Fitting a nanobody to a mixed oily and charged site on an ASCH domain-containing protein

Some protein surfaces offer a binder one kind of chemistry. This one offers several at once. Leucine, isoleucine and valine side chains call for oily partners, while aromatic rings can be touched across their faces and can also form hydrogen bonds through their polar groups. Glutamates, an arginine, a lysine and asparagines sit in the same neighborhood, and each loses its contacts with water if a binder covers it without offering something in return. A good binder has to be oily in some places and polar in others.

The target is an ASCH domain-containing protein from Flavobacterium, and the sequence used here may be one domain of it. The binder is a nanobody, a single antibody domain that makes most of its contacts through three loops called CDR1, CDR2 and CDR3. Every structure and every outcome described here was computed, and none was measured in a laboratory.

Target sequence: MLLTFSKQKFEDLIKKNIKQHTIRADKTNRWKAGNSIQFWNGNPRNTRGKMKPYQFGNAIVDRVLPIEIYPNENKIIVENFTYEKENLDYIAVNDGFDNWEEMKTFFTENFTGKLIIWKDCSWL

Starting nanobody: QVQLVESGGGLVQAGGSLRLSCVVSGSISDIYVMGWYRQAPGKQRELVAAILSIGLTYYVDSVKGRFTISKDNAKKTVYLQMNSLKPEDTADYFCNLQYGPGGKYSVWGQGTQVTVSS

Predicted structure:
Amino acid sequence: MLLTFSKQKFEDLIKKNIKQHTIRADKTNRWKAGNSIQFWNGNPRNTRGKMKPYQFGNAIVDRVLPIEIYPNENKIIVENFTYEKENLDYIAVNDGFDNWEEMKTFFTENFTGKLIIWKDCSWL
Amino acid sequence: QVQLVESGGGLVQAGGSLRLSCVVSGSISDIYVMGWYRQAPGKQRELVAAILSIGLTYYVDSVKGRFTISKDNAKKTVYLQMNSLKPEDTADYFCNLQYGPGGKYSVWGQGTQVTVSS
């Protein structure tokens, strides 16, 4: 299964094991633990861009957790846990942001989806 | 009533290793975050590492690559493996637990002393 990232910083952070998960809508519940991951810079199905997409690595899905993000209430719910305050920064950093304030610039409205956590990374 | 008991501190030479343990006792629900903090004489208590209930970990820059936080849910225990210890790691080390709705309650252990000699 493909995980595409549009920003060079996310590839860099994934390779440094600083970004350790991603958040996706996954409305059809396709992501499962044990699924293979291909990490892509750019979308391989979008050939009209000036930069060619490329695969930079592989991994295995370790866990898939339901997540709800409430940017205006400053809370994140993962499974049965409501995270607030400094704990939001822990989640944001693991998702490749500097802090919760930066993460809110990407999640500007309420969002429901999946937290996809990987293991066993290898780089191309 | 929730109590935390730290153990595993002691005197160690620079470059050595120690493993700290924090045992949680009492009836608790909704453990949100467990963390290790340290306080050197005359300094403020600072975060060292945290582990969220969902298993994500966080480390301050000064300990990345040297310290590892982990948990054993069956034993209600959180560990801090401390490798490549430096004299500047000398401090009283405290376990902290955030629990209850939204992690709004917290409790501290009494601490365990780590002394790293040069």
């Amino acid at each position: 299964m493909l995980l595409t990232f549009s920003k060079q910083k996310f590839e860099d952070l994934i390779k440094k094991n600083i970004k350790q998960h991603t958040i996706r809508a996954d409305k059809t519940n396709r992501w499962k633990a044990g699924n293979s991951i291909q990490f892509w810079n750019g979308n391989p199905r979008n050939t009209r861009g000036k930069m060619k997409p490329y695969q930079f690595g592989n991994a295995i899905v370790d866990r898939v957790l339901p997540i709800e993000i409430y940017p205006n209430e400053n809370k994140i719910i993962v499974e049965n846990f409501t995270y607030e305050k400094e704990n939001l920064d822990y989640i944001a950093v693991n998702d490749g942001f500097d802090n919760w304030e930066e993460m809110k610039t990407f999640f500007t409205e309420n969002f429901t989806g999946k937290l996809i956590i990987w293991k066993d990374c290898s780089w191309l | 009533q929730v109590q935390l008991v730290e153990s595993g501190g002691g005197l160690v030479q620079a470059g050595g290793s120690l493993r700290l343990s924090c045992v949680v006792s009492g009836s608790i629900s909704d453990i949100y975050v467990m963390g290790w903090y340290r306080q050197a004489p005359g300094k403020q208590r600072e975060l060292v590492a945290a582990i969220l209930s969902i298993g994500l970990t966080y480390y301050v820059d000064s300990v990345k690559g040297r310290f590892t936080i982990s948990k054993d849910n069956a034993k209600k225990t959180v560990y801090l493996q401390m490798n490549s210890l430096k004299p500047e790691d000398t401090a009283d080390y405290f376990c902290n637990l955030q629990y209850g709705p939204g992690g709004k309650y917290s409790v501290w252990g009494q601490g365990t002393q780590v002394t790293v000699s040069s």

Residues are numbered sequentially along each chain, not by an antibody numbering scheme. In the starting model, CDR2 supplied most of the interface. The binder's Leu52, Ile54, Leu56 and Tyr58 met target residues including Tyr83, Tyr90, Leu65, Val78 and Val93. Tyr32 in CDR1 lay against the target's Phe81, Thr82 and Tyr83, and Gln98 in CDR3 hydrogen-bonded to the target's Glu86 and Asn87. Each variant was built from the running best, the most favorable design so far, and its swaps were kept only if it was predicted to do better.

The first variant changed Ala50 to Val, in CDR2. It brought a predicted gain and became the running best. Both side chains touched the same target residue, Tyr90. Valine is larger than alanine and equally nonpolar, so it probably offered the tyrosine ring more oily surface without introducing any polar group that needed a partner.

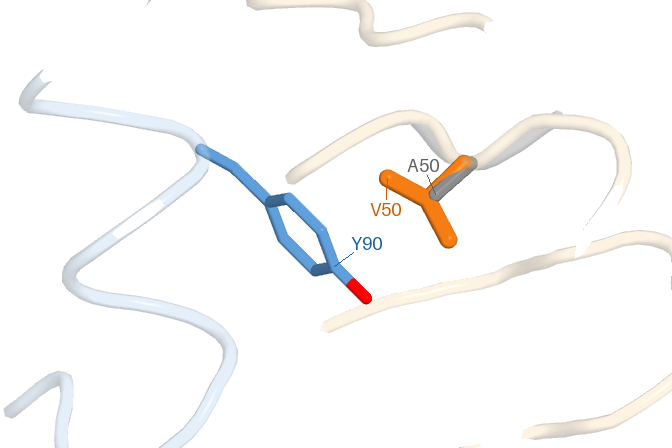
Close-up of the binder's Ala50 to Val, with the old side chain gray, the new one orange and the target's Tyr90 blue. Here and below, any dashes link polar atoms that lie close in one sampled model; the text goes by what most predictions agree on, which may be fewer bonds.

The next variant made two swaps in CDR2, Val50 to Met and Leu56 to Asn. The result was a large predicted loss, and the running best stayed as it was. Before the change, Val50 touched the target's Tyr90, and Leu56 touched His21 and Asn94. Afterwards the model could not place the binder on the target reliably, so there were no new contacts worth interpreting. Nor can the damage be divided between a longer side chain at 50 and a polar one at 56.

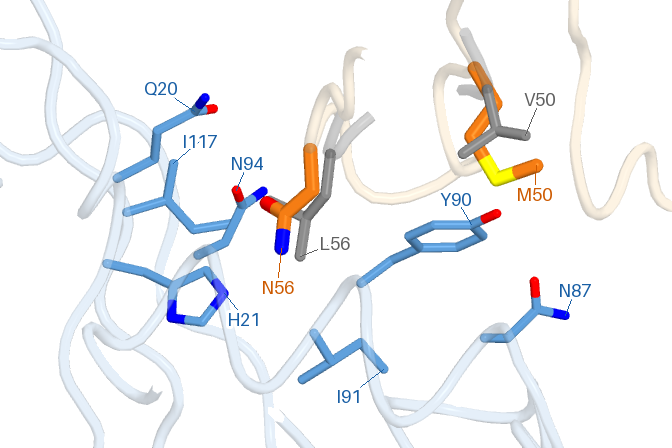
Close-up of the binder's Val50 to Met and Leu56 to Asn, with the target's Gln20, His21, Asn87, Tyr90, Ile91, Asn94 and Ile117.

Leu52, also in CDR2, was then swapped to Ile. This was a predicted loss, so leucine remained. Leu52 had touched the target's Tyr83, Tyr90 and Ile91, whereas isoleucine kept the two tyrosines and let go of Ile91. The binder's neighboring Ile54 also lost its contact with Tyr83. The two side chains have the same number of carbons and are equally oily, so the difference probably came from shape, with isoleucine's branch sitting closer to the backbone.

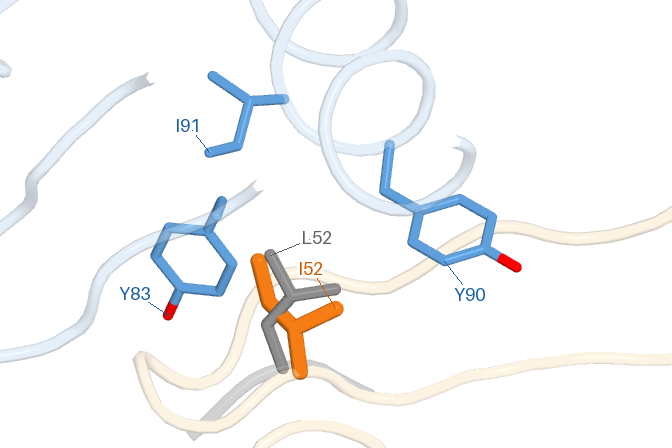
Close-up of the binder's Leu52 to Ile, with the target's Tyr83, Tyr90 and Ile91.

The following variant replaced Ser53 with Pro, again in CDR2. It gave a predicted loss and was set aside. The serine had rested against the target's Phe81 and hydrogen-bonded to Tyr83. Proline touched both residues, but its side chain has no group that can hydrogen-bond, and losing that bond is a likely part of the cost. Nearby, Tyr32 and Ile54 both lost contact with Tyr83 and Leu52 lost Ile91, while Leu56 picked up Ile117.

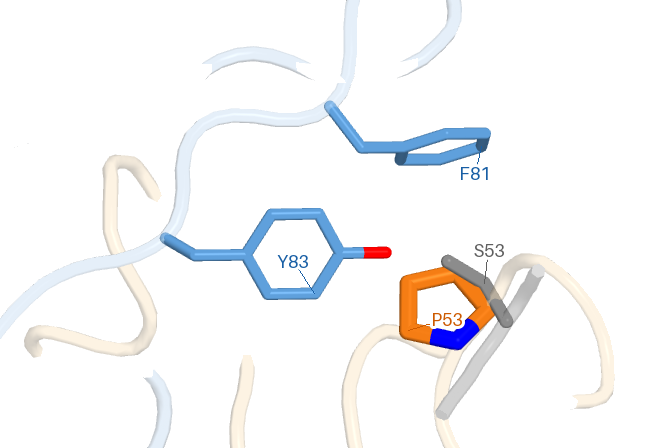
Close-up of the binder's Ser53 to Pro, with the target's Phe81 and Tyr83.

Two swaps came together next, Ser53 to Asn in CDR2 and Gln98 to Leu in CDR3. They produced a large predicted loss, and neither was kept. Asparagine still touched the target's Phe81 but did not recover the hydrogen bond that serine made to Tyr83. At position 98, glutamine had hydrogen-bonded to Glu86 and Asn87, and leucine managed only a marginal contact with Asn87. Leucine cannot hydrogen-bond through its side chain, so it was probably a poor match for those two polar residues, though the variant does not show how much each swap contributed.

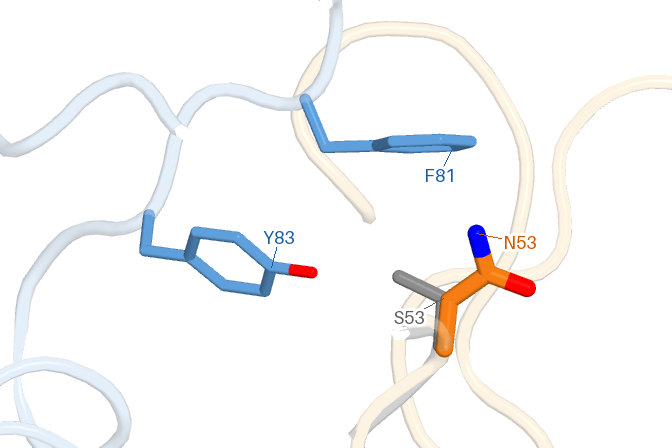
Close-up of the binder's Ser53 to Asn, with the target's Phe81 and Tyr83.

Leu56 in CDR2 was then tried as Met. This was a predicted loss, and leucine stayed. On contacts alone the outcome is surprising. Leucine had touched the target's His21 and Asn94, and methionine held both while adding Ile91 and Leu115. The contacts do not explain why the variant did worse, which is a useful reminder that reaching more residues is not the same as binding better, even in a prediction.

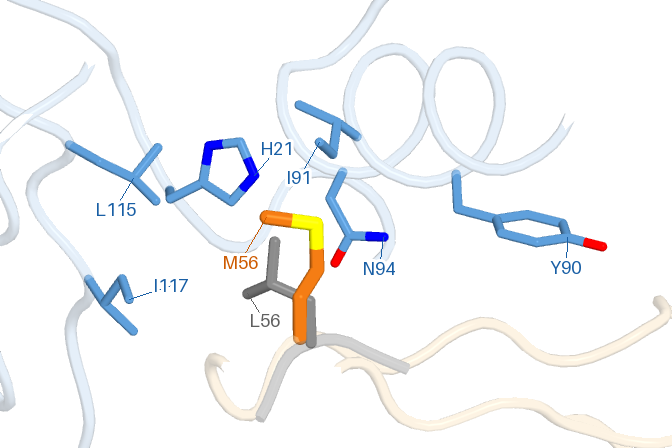
Close-up of the binder's Leu56 to Met, with the target's His21, Tyr90, Ile91, Asn94, Leu115 and Ile117.

In CDR1, Tyr32 was changed to Ile. The variant showed a predicted gain, and Ile32 joined Val50 in the running best. The tyrosine had touched the target's Phe81, Thr82 and Tyr83, and its side chain had hydrogen-bonded to the backbone of Thr82. Isoleucine touched only Tyr83. Elsewhere, the binder's Val33 gained contact with Asn87, and the backbone of Ile54 gained a hydrogen bond to Tyr83. A smaller, fully nonpolar side chain may simply have suited this spot better than a large ring with a polar hydroxyl.

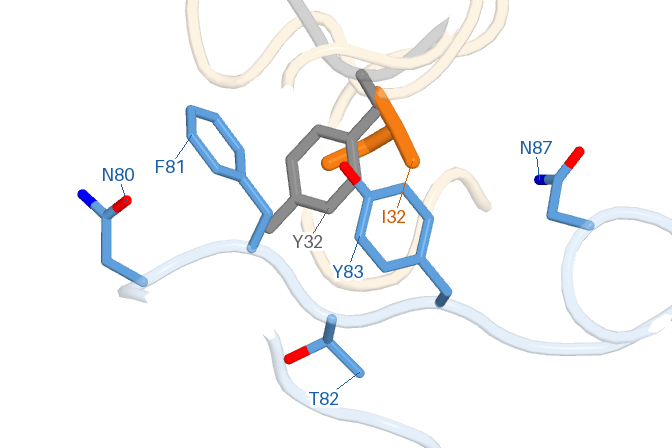
Close-up of the binder's Tyr32 to Ile, with the target's Asn80, Phe81, Thr82, Tyr83 and Asn87.

Gly55, in CDR2, was swapped to Asp. There was neither a predicted gain nor a predicted loss to speak of, so glycine stayed. The glycine had been only just within reach of the target's Arg63, and the aspartate was no closer to engaging it. Opposite charges attract, but the model showed no salt bridge here, which probably explains why the new charge made so little difference.

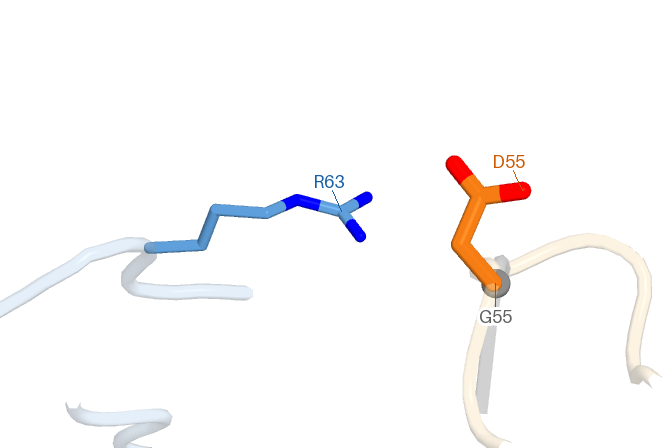
Close-up of the binder's Gly55 to Asp, with the target's Arg63.

Another pair of CDR2 swaps followed, Leu56 to Phe and Tyr58 to Ser. A large predicted loss resulted, and both were dropped. In the running best at this stage, Leu56 touched only the target's His21. Phenylalanine touched His21, Asn94, Leu115 and Ile117. Tyr58 had lain against Tyr90 and Val93, and serine kept only Tyr90. Serine is small and polar, so it was probably a weak substitute for an aromatic ring beside these residues, but the pairing leaves the share of each swap unknown.

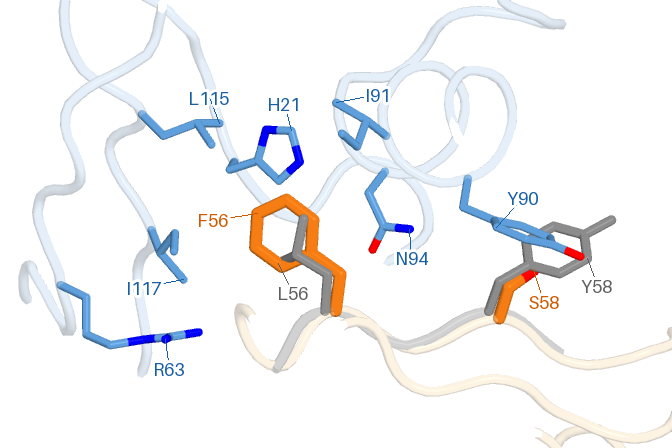
Close-up of the binder's Leu56 to Phe and Tyr58 to Ser, with the target's His21, Arg63, Tyr90, Ile91, Asn94, Leu115 and Ile117.

Tyr58 was next changed on its own, to Leu. The outcome was a large predicted loss, and tyrosine was retained. Leucine still touched the target's Tyr90 and Val93, just as tyrosine had. Around it, the binder's Leu47 lost Tyr90, and the backbone of Ile54 lost its hydrogen bond to Tyr83. Since oiliness was preserved, what the site missed was probably the aromatic ring itself, with its larger flat surface.

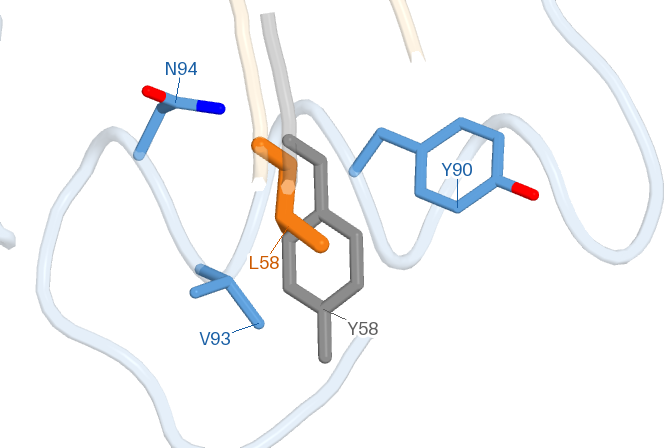
Close-up of the binder's Tyr58 to Leu, with the target's Tyr90, Val93 and Asn94.

Leu52 to Ile was then tried a second time, now in a design carrying Val50 and Ile32. It was again a predicted loss, and leucine stayed. As before, isoleucine kept the target's Tyr83 and Tyr90 but gave up Ile91. Val33 gained Tyr90, while Ile54 lost both its backbone hydrogen bond to Tyr83 and its side-chain contact there, and Leu56 lost His21. The same shape argument is the likeliest reading, and it held in a changed background.

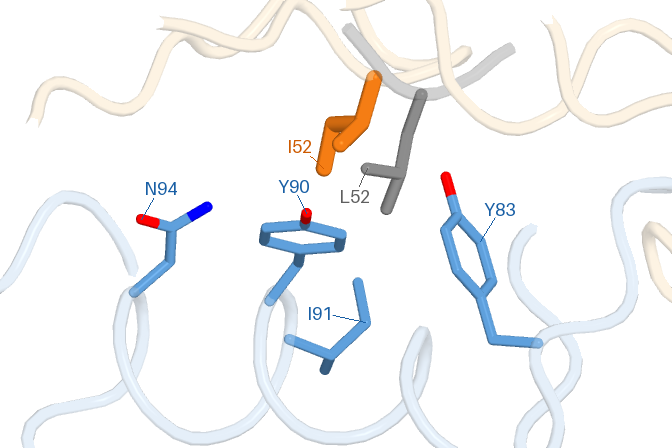
Close-up of the binder's Leu52 to Ile in the updated design, with the target's Tyr83, Tyr90, Ile91 and Asn94.

Back at position 50, Val50 was swapped to Gln. This gave a large predicted loss, so valine remained. Glutamine kept the contact with the target's Tyr90 and even added a hydrogen bond to it. That one bond may not have repaid the cost of pulling a polar amide away from water, a cost that valine does not carry.

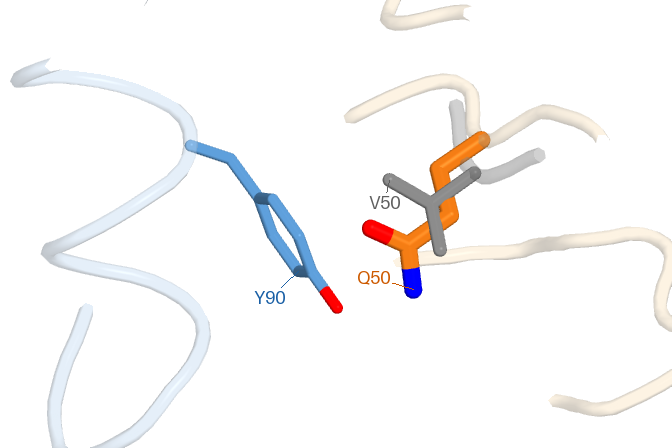
Close-up of the binder's Val50 to Gln, with the target's Tyr90.

Ile32 in CDR1 was changed to Phe. A predicted loss followed, and isoleucine kept its place. Phenylalanine touched the target's Phe81, Thr82 and Tyr83, where isoleucine touched Tyr83 alone. Phenylalanine has no hydroxyl, so a polar group cannot be blamed this time. Along with the earlier tyrosine result, this suggests that a bulky ring is less suited to the position than a compact aliphatic side chain.

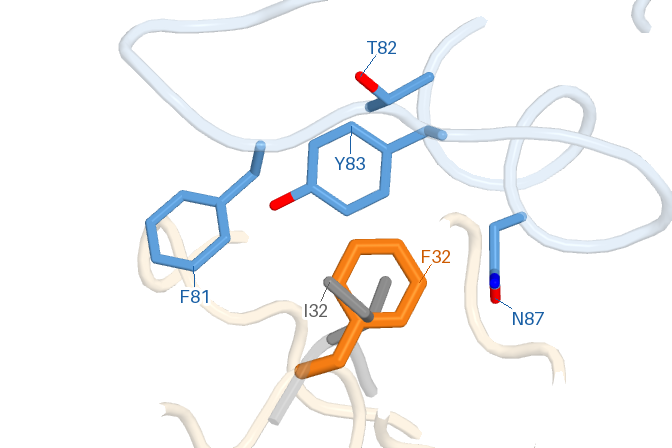
Close-up of the binder's Ile32 to Phe, with the target's Phe81, Thr82, Tyr83 and Asn87.

Tyr58 was then swapped to Ile. It was another predicted loss, and the running best did not change. Isoleucine touched the target's Tyr90 and Val93, as tyrosine had, and also reached Asn94. Other contacts shifted: the backbone of Thr57 exchanged its hydrogen bond to Asn94 for one to Gln20, Ile54 lost its backbone bond to Tyr83 and its contact there, and Val33 gained Tyr90. As with leucine, the missing aromatic ring is the probable reason.

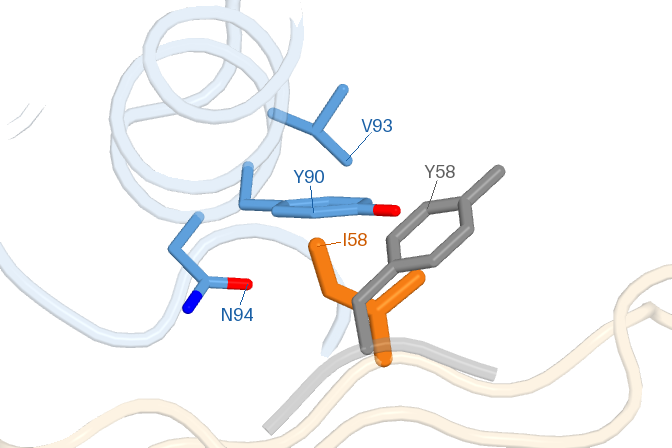
Close-up of the binder's Tyr58 to Ile, with the target's Tyr90, Val93 and Asn94.

The next variant combined Leu56 to Ile in CDR2 with Ser106 to Arg in CDR3. Together they gave a predicted gain, and both were carried forward. Leu56 had touched only the target's His21, while isoleucine touched His21, Ile91 and Asn94. Ser106 had made no steady contact with the target, and arginine formed a salt bridge with Glu86. A positive charge meeting a negative one is a plausible source of the improvement, but the swaps were not tested apart, so neither can claim it.

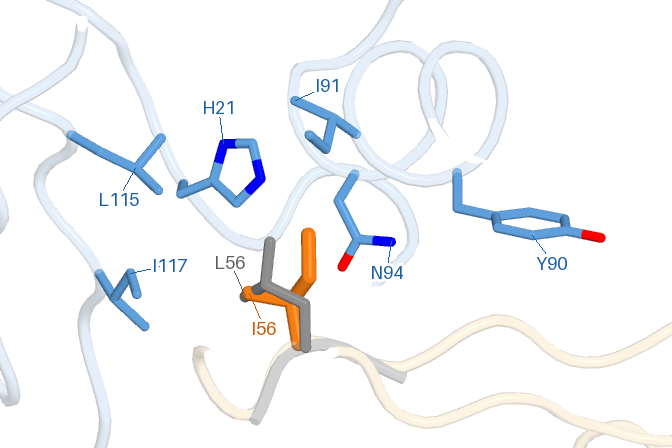
Close-up of the binder's Leu56 to Ile, with the target's His21, Tyr90, Ile91, Asn94, Leu115 and Ile117.

Two more CDR2 swaps were paired, Val50 to Phe and Ile54 to Met. They brought a large predicted loss and were not kept. Phenylalanine touched the target's Tyr90, as valine had. Methionine kept the contacts with Leu65, Val78 and Tyr83 and added Ile91, but the backbone hydrogen bond from position 54 to Tyr83 disappeared, leaving the one to Arg63. Leu52 also lost Tyr90, Ile56 lost Ile91, and Gln98 lost its bond to Glu86. The larger side chains may have disturbed their neighbors, though the variant cannot say which one mattered more.

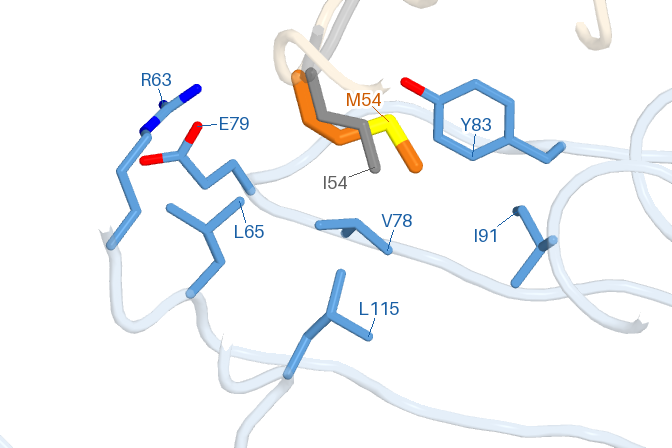
Close-up of the binder's Ile54 to Met, with the target's Arg63, Leu65, Val78, Glu79, Tyr83, Ile91 and Leu115.

Leu52 was changed once more, this time to Phe. The prediction moved neither up nor down by a meaningful amount, so leucine stayed. Phenylalanine held the target's Tyr83, Tyr90 and Ile91 and added Asn87. Against that, Ile54 lost its backbone hydrogen bond to Tyr83, and Ile56 lost His21 and Ile91. The new contacts and the lost ones may have roughly cancelled out.

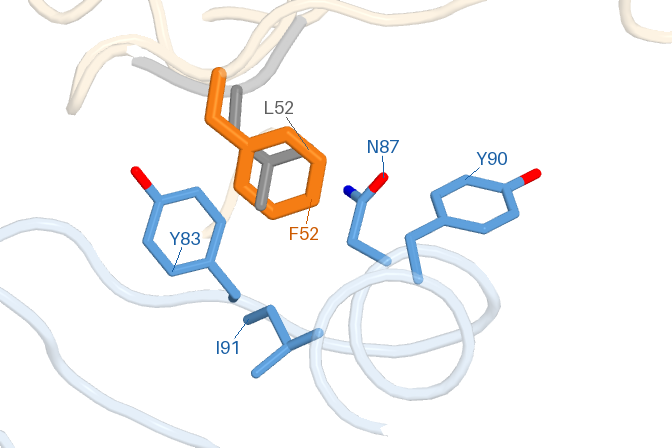
Close-up of the binder's Leu52 to Phe, with the target's Tyr83, Asn87, Tyr90 and Ile91.

Ile54 was then swapped to Glu. This was a large predicted loss, and isoleucine stayed. The glutamate still touched the target's Leu65, Val78 and Tyr83, reached Phe81, and hydrogen-bonded to Tyr83. But it put a negative charge beside oily residues and close to the target's Glu79, which is also negative, and that repulsion is a likely cause. Ser53 lost its bond to Tyr83, and Gln98 lost its bond to Glu86.

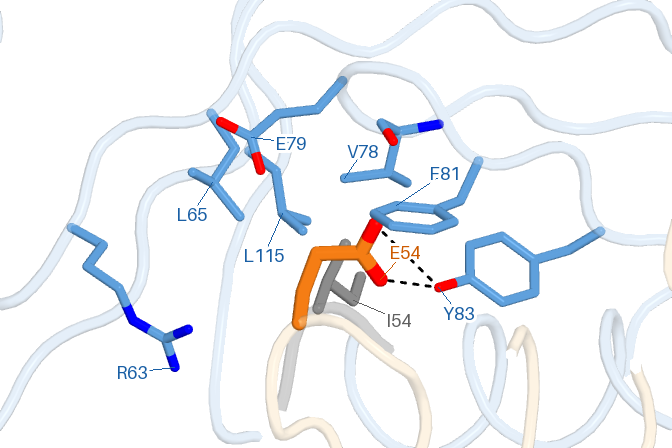
Close-up of the binder's Ile54 to Glu, with the target's Arg63, Leu65, Val78, Glu79, Phe81, Tyr83 and Leu115.

That was the last variant. The overall best design was the one carrying Ile32, Val50, Ile56 and Arg106, and it showed a large predicted gain over the starting nanobody. The model was confident in its interface.

Best design: QVQLVESGGGLVQAGGSLRLSCVVSGSISDIIVMGWYRQAPGKQRELVAVILSIGITYYVDSVKGRFTISKDNAKKTVYLQMNSLKPEDTADYFCNLQYGPGGKYRVWGQGTQVTVSS

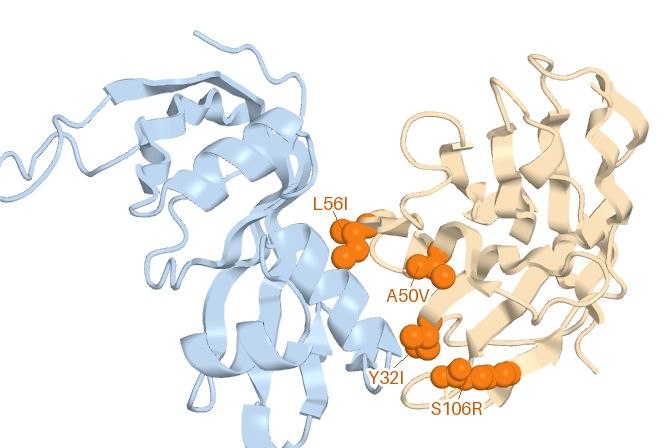
The whole final complex, with the target pale blue, the binder pale orange and the side chains that differ from the start shown as orange spheres.

What does this target want from a binder? The predictions favor a mostly oily CDR2 with a few well-placed polar contacts. Position 50, facing the target's Tyr90, favored a compact nonpolar side chain: valine did better than alanine, glutamine did much worse, and the variants with methionine or phenylalanine there also failed, though each carried a second swap. Position 52 favored leucine over isoleucine in two backgrounds, apparently because leucine keeps Ile91, and phenylalanine was about as good. Position 54, beside Leu65, Val78 and Tyr83, favored isoleucine and should not carry a negative charge so near Glu79.

Position 58 favored an aromatic side chain against Tyr90 and Val93, since neither leucine nor isoleucine could replace tyrosine. Position 32 favored compact isoleucine over either aromatic ring tried there. At position 56 an oily side chain seems suitable, but methionine did worse than leucine, and isoleucine was tested only alongside Arg106.

The polar contacts call for more caution. Serine at 53, which bonds to Tyr83, is worth keeping, as proline did worse and asparagine failed in a paired variant. Glutamine at 98 matches Glu86 and Asn87, although its replacement was never tested alone. A positive charge at 106 looks promising opposite Glu86, with the same reservation. Above all, the predictions advise against judging a swap by how many residues it touches, because several variants gained contacts and still did worse.